Edits to a minibinder against a tail protein

The target was a tail protein, and the sequence used may be a single domain of it. The binding site lay mostly along its helices and also took in a stretch of loop.

Target sequence: MTDLEMIGQAYVEWYHCNDKIHTVYEELKSHMEDSSPTITDYTDESFKNTLSLLSEKMLNCLHEATQAYDELNGLMLNYLIKQAS

Starting minibinder, 67 residues: SSSSSSAAKAVLEEIIEIVAQIPFLTPEQKEILLKALAVIAGVSDEEYEELKEELEEAEEELEEAAQ

Co-folded model of the target and the binder:
């Protein structure tokens, strides 16, 4: 696989991870329907359970996205160094 | 007013340091995650406001470092 093909694959992986984060963000925002002035307004346990599942999903997506972002940047930097030689 | 465990706040402070450094997240994405985790952890309103300030400070530090 060429350097450019590897960069392209890493970009697609990062893009999909980032798109998932945006989707989960929209779900979290929608679940919290109103901007509440206080944290203590969110006392319902069923609401908190759904919130916990969405938060875990987002944290997992962030982990994957950070790894993909780091890989993409590493491949791009290596390519740029080779081009400058 | 009653306060939540300081252990919960300390965990959220650690998460803030990690999340604030993620360059592809918007401030809105970072804040909604913090708010969600604060609700789950059951921190007090005062503790949540302190954590929000810490997130904003961490973001300002990153912006200054990028100049």
């Amino acid at each position: 696989m060429t350097d450019l093909e590897m960069i392209g694959q890493a970009y697609v992986e990062w893009y999909h991870c980032n798109d998932k984060i945006h989707t989960v963000y929209e779900e979290l925002k929608s679940h919290m329907e109103d901007s509440s002035p206080t944290i203590t307004d969110y006392t319902d346990e069923s609401f908190k359970n759904t919130l916990s599942l969405l938060s875990e999903k987002m944290l997992n997506c962030l982990h994957e996205a950070t790894q993909a972002y780091d890989e993409l940047n590493g491949l791009m930097l290596n390519y740029l160094i080779k081009q400058a030689s | 007013s009653s306060s939540s465990s300081s252990a919960a706040k300390a965990v959220l402070e650690e998460i803030i340091e990690i999340v604030a450094q993620i360059p592809f997240l918007t401030p809105e994405q970072k804040e909604i995650l913090l708010k969600a985790l604060a609700v789950i952890a059951g921190v007090s309103d005062e503790e949540y406001e302190e954590l929000k300030e810490e997130l904003e400070e961490a973001e300002e530090e990153l912006e200054e470092a990028a100049q």

Binding was never measured; every structure and outcome here came from computational prediction.

In the starting model, a binder loop running from I22 to L25 lay against a largely hydrophobic patch that included target W14, I21, L62 and Y69. The binder's second helix ran past target Y25, L28, M32 and L51, and its third helix reached target T38, I39 and T40. Each new design was made from the best one so far, the incumbent, and compared with it.

The first design combined F24G, L33Y, V43L and D45L. Binder F24 had rested against target W14, I21, A65, T66 and Y69, and binder L33 against target M58 and L59. Binder V43 had grazed target I39, while binder D45 had hydrogen-bonded to target T40 and the backbone of I39 and T40. The set was predicted to be severely damaging. No reliable bound arrangement emerged, so there were no new contacts to interpret. Losing the aromatic ring or the hydrogen bonds could each have contributed.

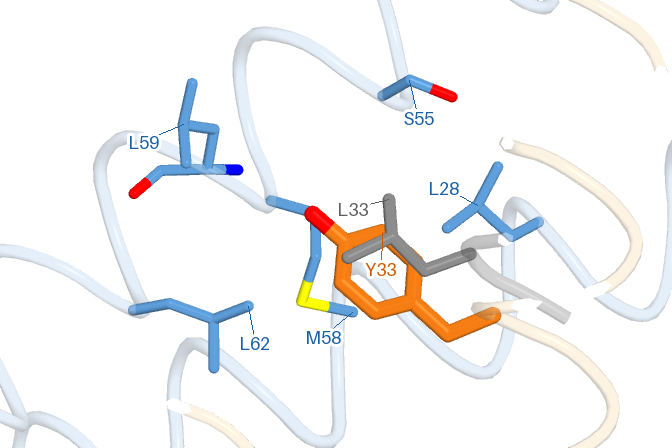
Binder edit L33Y, with the old side chain in gray, the new one in orange and target L28, S55, M58, L59 and L62 in blue. Dashes in these pictures mark polar contacts in a single prediction; some don't hold up in repeat predictions, and the text doesn't count them.

E28Y, L33F, A36E and L37H all fell in the binder's second helix. There E28 had touched target Y25, L33 target M58 and L59, and A36 target L51, while L37 had only brushed target S55 and L59. Predicted binding was greatly reduced, and the binder could not be placed with confidence. A charged glutamate beside the target's leucine was one plausible cause, although three new rings might also have crowded the interface.

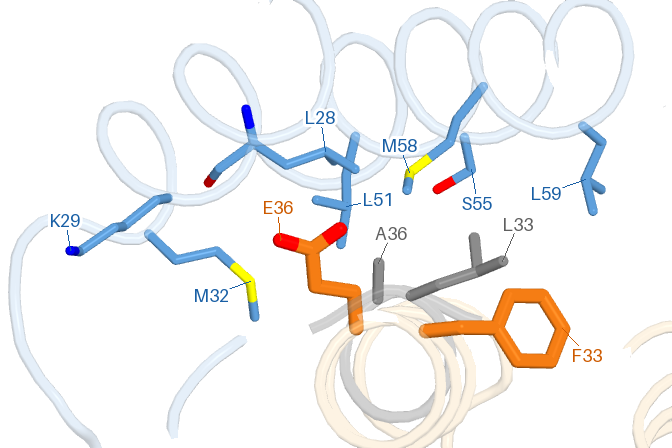
L33F and A36E laid onto the incumbent's pose, near target L28, M32, L51, M58 and L59.

The single edit I32L changed a second-helix residue that sat among target Y25, L28, K29 and M32. It was predicted to be tolerated, with no real gain, and the starting design remained the incumbent. Leucine touched the same target residues, though binder L33 lost contact with target M58. This spot appeared to accept either branching pattern in an aliphatic side chain of that size.

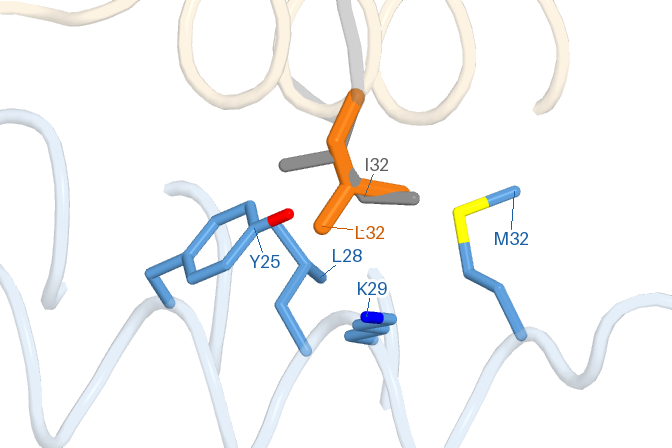
I32L among target Y25, L28, K29 and M32.

Another design carried Q29F, L33F, V39N and D45L. Binder Q29 had leaned on target Y25, and binder V39 on target I39, Y42, K48 and L51. Binder L33 had met target M58 and L59, and D45 had made its hydrogen bonds around target T40. Together the edits were predicted to impair binding severely, leaving no dependable model of the complex. Putting a polar amide into nonpolar surroundings while removing a hydrogen-bonding group elsewhere may have mismatched both sites, but no edit was isolated.

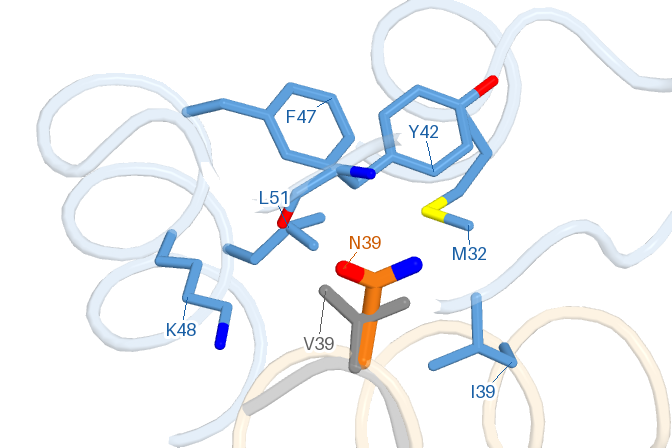
V39N beside target M32, I39, Y42, F47, K48 and L51.

L37I altered a second-helix leucine that lay just within reach of target S55 and L59. Predicted binding was sharply reduced. Isoleucine still grazed target S55, but binder L33 lost target L59 and binder D45 stopped packing against target T38. These small shifts did not readily explain so large an effect. Isoleucine branches close to the backbone, which may have disturbed how the helix sat.

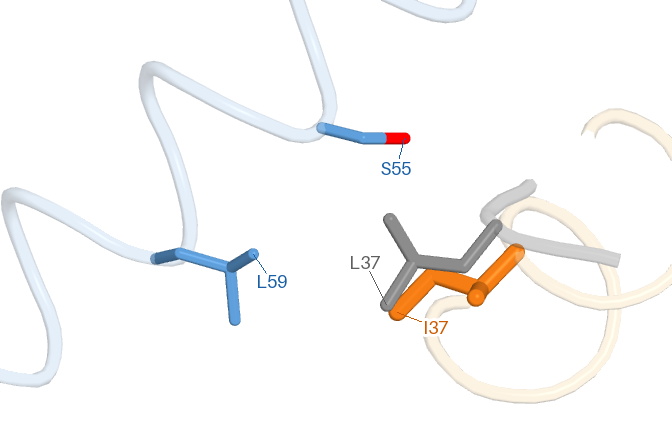
L37I next to target S55 and L59.

P23L, L37Y, I40L and Y48W were tried together. In the incumbent, binder P23 had touched target Y69, L37 had skimmed target S55 and L59, I40 had met target L51 and S52, and Y48 had covered target I39. The combination was predicted to impair binding. Binder L40 and W48 kept the old partners, and Y37 lay against target S55 and hydrogen-bonded to the backbone of S55 and L59. Binder L23, however, had no stable contact, and F24 gave up target A65, T66 and Y69 while gaining N18. Binder I18 newly reached target L62. A shifted loop may have outweighed the added hydrogen bonds.

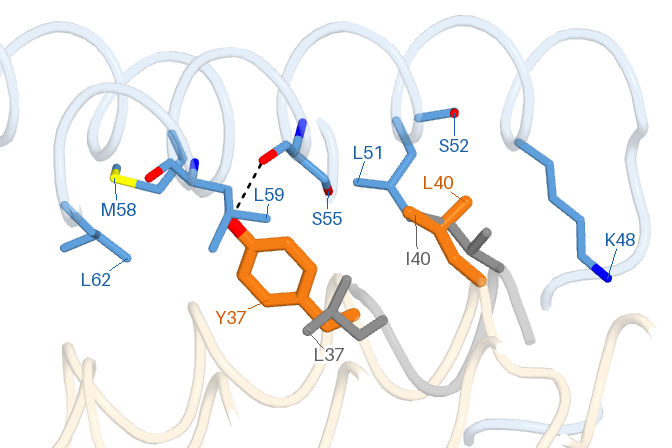
I40L and L37Y with target L51, S52, S55 and L59 among the residues drawn.

E28R reversed the charge of a second-helix residue that had rested on target Y25. The edit was predicted to be highly damaging, and the binder's position became uncertain. The original contact gave no clear reason; arginine's positive charge or greater length may have been unsuitable here.

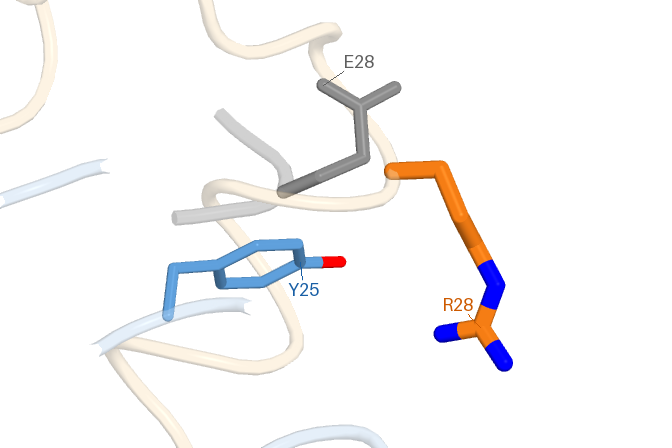
E28R beside target Y25.

The next design joined F24Y, I32F, K35E and A36G. Binder F24 had occupied the patch between target W14 and Y69, and I32 the surface from target Y25 to M32. Binder K35 had lain along target M32, I39 and Y42, and A36 against target L51. Predicted binding was much reduced, with no trustworthy placement of the binder. Added bulk, reversed charge and a helix-weakening glycine were all possible causes that this design could not separate.

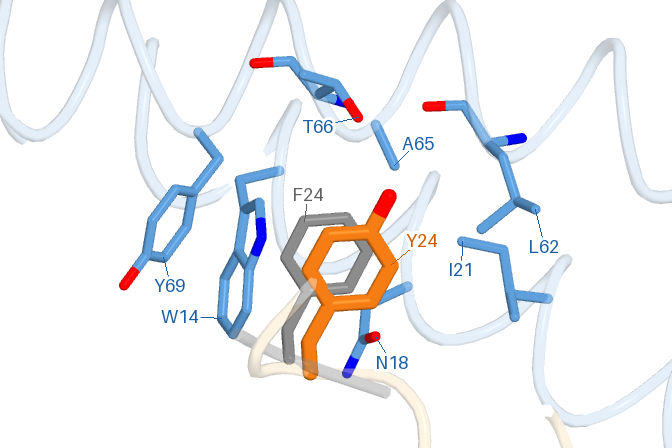
F24Y laid onto the incumbent's pose, among target W14, I21, A65, T66 and Y69.

F24Y was then made alone, adding a hydroxyl to the loop ring that contacted target W14, I21, A65, T66 and Y69. This was predicted to impair binding severely, and no convincing complex formed. The edit was therefore enough by itself to cause a loss like the preceding one. The patch may have lacked room for the hydroxyl, or a partner to hydrogen-bond with it once buried.

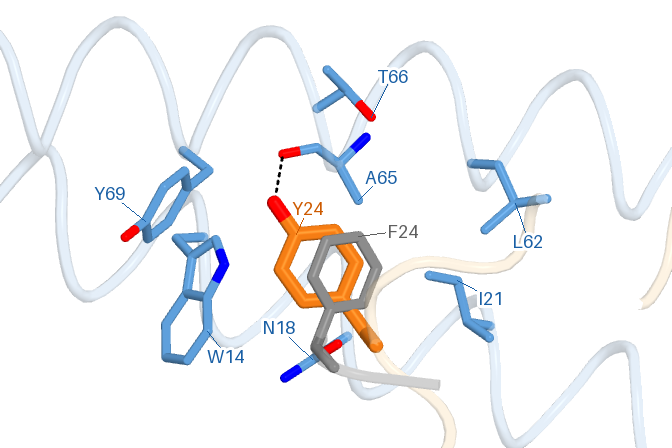
F24Y with target W14, N18, I21, L62, A65, T66 and Y69.

F24H put histidine in place of the same phenylalanine, between target W14 and Y69. It was predicted to be strongly damaging, again without a reliable bound structure. Histidine is smaller than phenylalanine and tyrosine is larger, but both are more polar, which suggested that the patch needed a nonpolar ring of closely matching size.

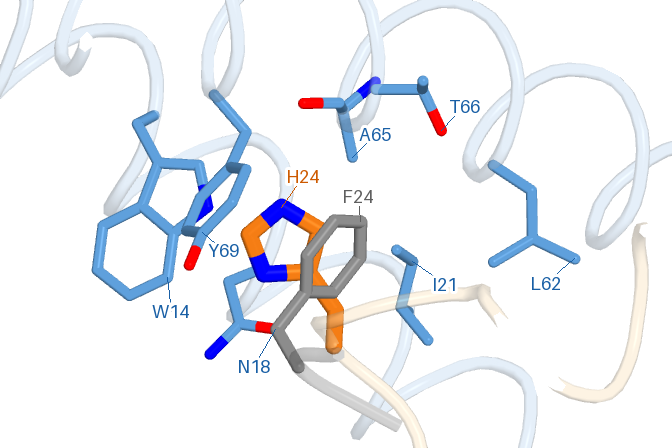
F24H laid onto the incumbent's pose, near target W14, I21, L62 and Y69.

Q29S, A38T, I40L and D45E came as a group. Binder Q29 had contacted target Y25, A38 had scarcely reached target I39, I40 had sat on target L51 and S52, and D45 had hydrogen-bonded to target I39 and T40. Predicted binding was heavily reduced, and the new contacts could not be established. Serine and threonine favor helices less than the residues they replaced, and the longer glutamate might have misplaced the hydrogen bonds, but the cause remained unresolved.

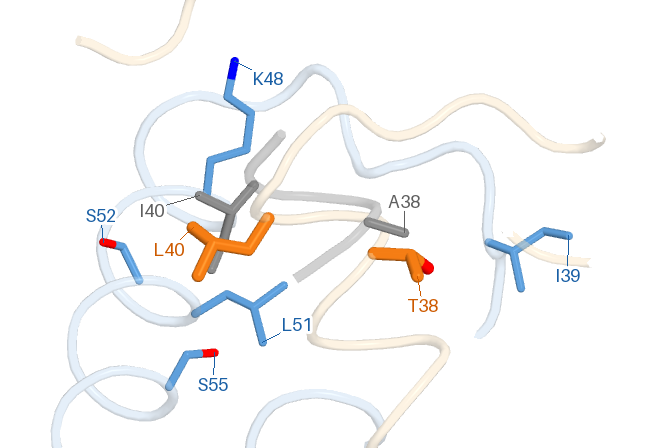
I40L and A38T near target I39, K48, L51, S52 and S55.

I32L, A36V, V39I and I40V ran along one face of the second helix. Binder I32 had touched target Y25, L28, K29 and M32, and A36 only target L51. Binder V39 had met target I39, Y42, K48 and L51, and I40 target L51 and S52. The set was predicted to improve binding, and all four edits were carried forward in a new incumbent. Binder V36 now reached target L28 and M32 as well as L51, binder I39 exchanged target K48 for M32, and L32 and V40 kept their predecessors' partners. Binder K35 gained a hydrogen bond to target S35 and left target Y42, while binder L33 lost target M58 and L59. Fuller hydrophobic packing around target M32 was a likely reason for the gain. I32L alone had been neutral, so the benefit probably involved the other edits, though none could be singled out.

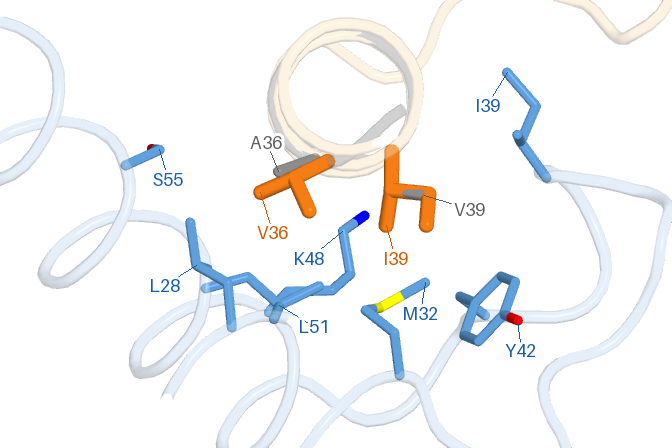
V39I and A36V facing target L28, M32, I39, Y42 and L51.

E28D shortened an acidic side chain that by now only brushed target Y25. Predicted binding was essentially unchanged, and the incumbent kept E28. Aspartate made the same faint contact. Taken with E28R, this hinted that charge mattered more than close packing here, although the two edits were made on different incumbents.

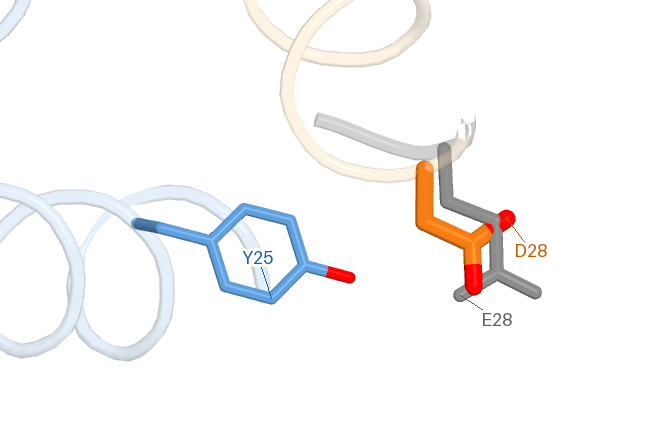
E28D beside target Y25.

V40W put tryptophan where binder valine had met target L51 and S52. The edit was predicted to be very damaging, and no well-defined binding position remained. Since valine, isoleucine and leucine had each been accommodated there in the models, the indole ring was probably too large for the space.

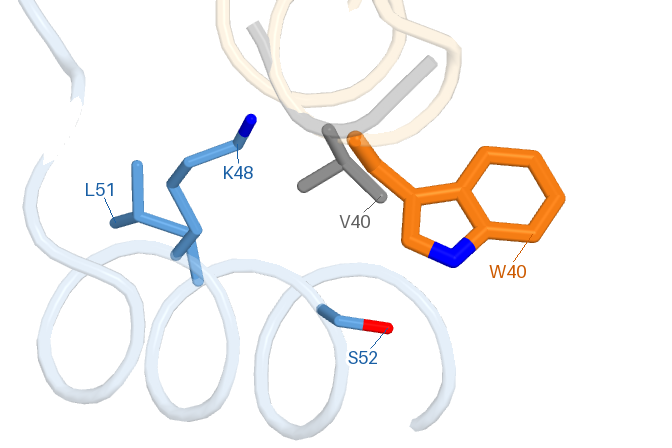
V40W laid onto the incumbent's pose, against target K48, L51 and S52.

Q29M replaced a glutamine early in the second helix that had contacted target Y25. The edit was predicted to be advantageous, and this design became the incumbent. Methionine kept target Y25 and also reached target H22. Its flexible, nonpolar side chain is about as long as glutamine's and probably lay against the two rings more favorably than an amide did.

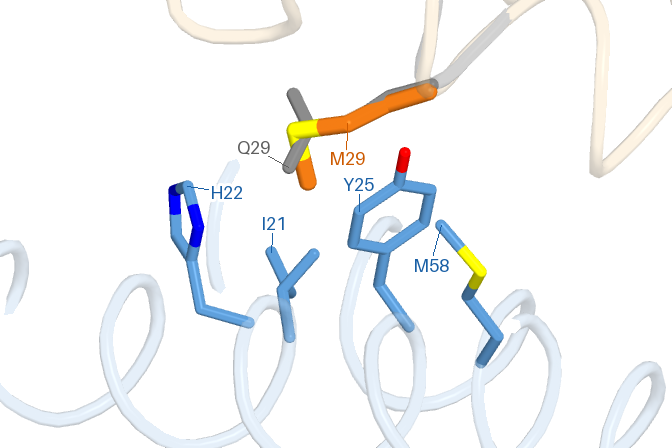
Q29M among target I21, H22, Y25 and M58.

D45Q changed the third-helix aspartate that had touched target T38 and T40 and hydrogen-bonded to T40 and the backbone of I39 and T40. It was predicted to be tolerated but offered no clear advantage, so the incumbent kept D45. Glutamine stayed against target T38 and hydrogen-bonded to the backbone of target P37 and I39, while binder I39 traded target M32 for K48. A negative charge thus seemed dispensable when the side chain could still bond to the target backbone.

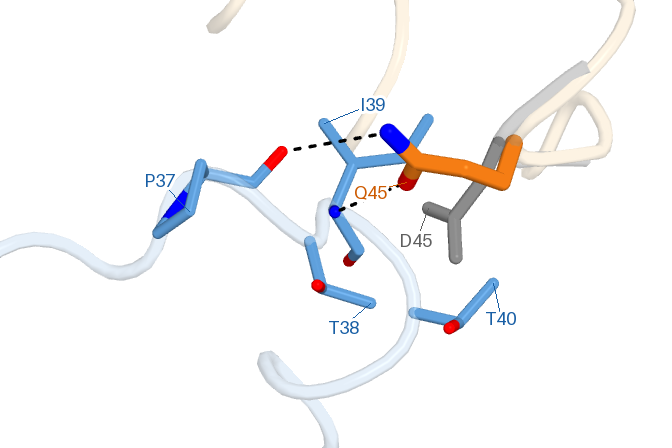
D45Q alongside target P37, T38, I39 and T40.

K35M, A38I, V40R and D45T were combined next. Binder K35 had lain on target M32 and I39 and hydrogen-bonded to target S35 and the S36 backbone. Binder A38 had grazed target I39, V40 had met target L51 and S52, and D45 had bonded to target I39 and T40. The design was predicted to impair binding greatly, and its placement was unreliable. Lost hydrogen bonds and a long, charged arginine beside target L51 were both plausible contributors.

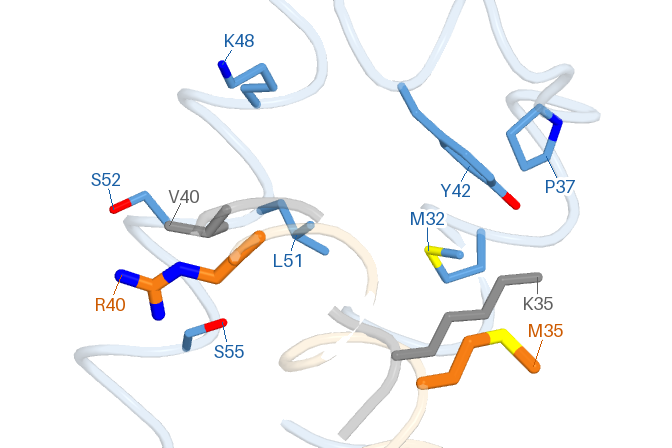
K35M and V40R near target M32, P37, Y42, K48, L51 and S52.

L25A, K35E, V40S and D45E spanned the interface. Binder L25 had rested on target L62 and V40 on target L51 and S52, while K35 had hydrogen-bonded to target S35 and S36, and D45 to target I39 and T40. Predicted binding was drastically reduced, with no credible complex to inspect. The two smaller side chains may have given up hydrophobic contact, and the glutamates may have upset the hydrogen bonds, but their shares could not be told apart.

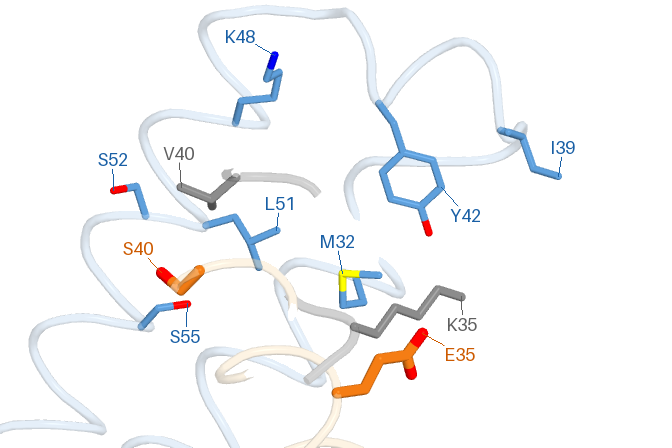
K35E and V40S near target M32, I39, Y42, L51 and S52.

The best design overall carried Q29M, I32L, A36V, V39I and I40V. Its predicted binding was greatly improved over the start, and its interface was modelled with confidence.

Final sequence: SSSSSSAAKAVLEEIIEIVAQIPFLTPEMKELLLKVLAIVAGVSDEEYEELKEELEEAEEELEEAAQ

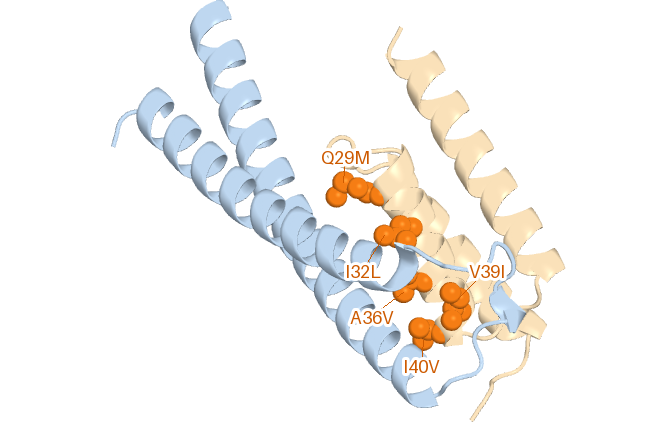
The whole final complex, with the target in pale blue, the binder in pale orange and the side chains that differ from the start as orange spheres.

The predictions favored a binder that laid a hydrophobic loop and a closely fitted helix along this target. In the loop they favored phenylalanine at position 24, against target W14, A65, T66 and Y69, with binder I22, P23 and L25 covering target L62 and Y69 nearby. Along the helix they favored methionine at 29 against target H22 and Y25, leucine or isoleucine at 32, and, as a set, V36, I39 and V40 over the surface formed by target L28, M32 and L51. Hydrogen bonds completed the modelled interface, from binder K35 to target S35 and S36, and from aspartate or glutamine at 45 to the backbone around target I39. Either acidic residue suited binder position 28.

Single edits argued against a more polar ring at binder position 24, arginine at 28, isoleucine at 37 and tryptophan at 40. Less directly, the combined edits argued against polar or charged side chains at 36, 39 and 40. The predictions also favored caution at lightly contacting positions such as 37, where a small change of shape carried a large computed cost.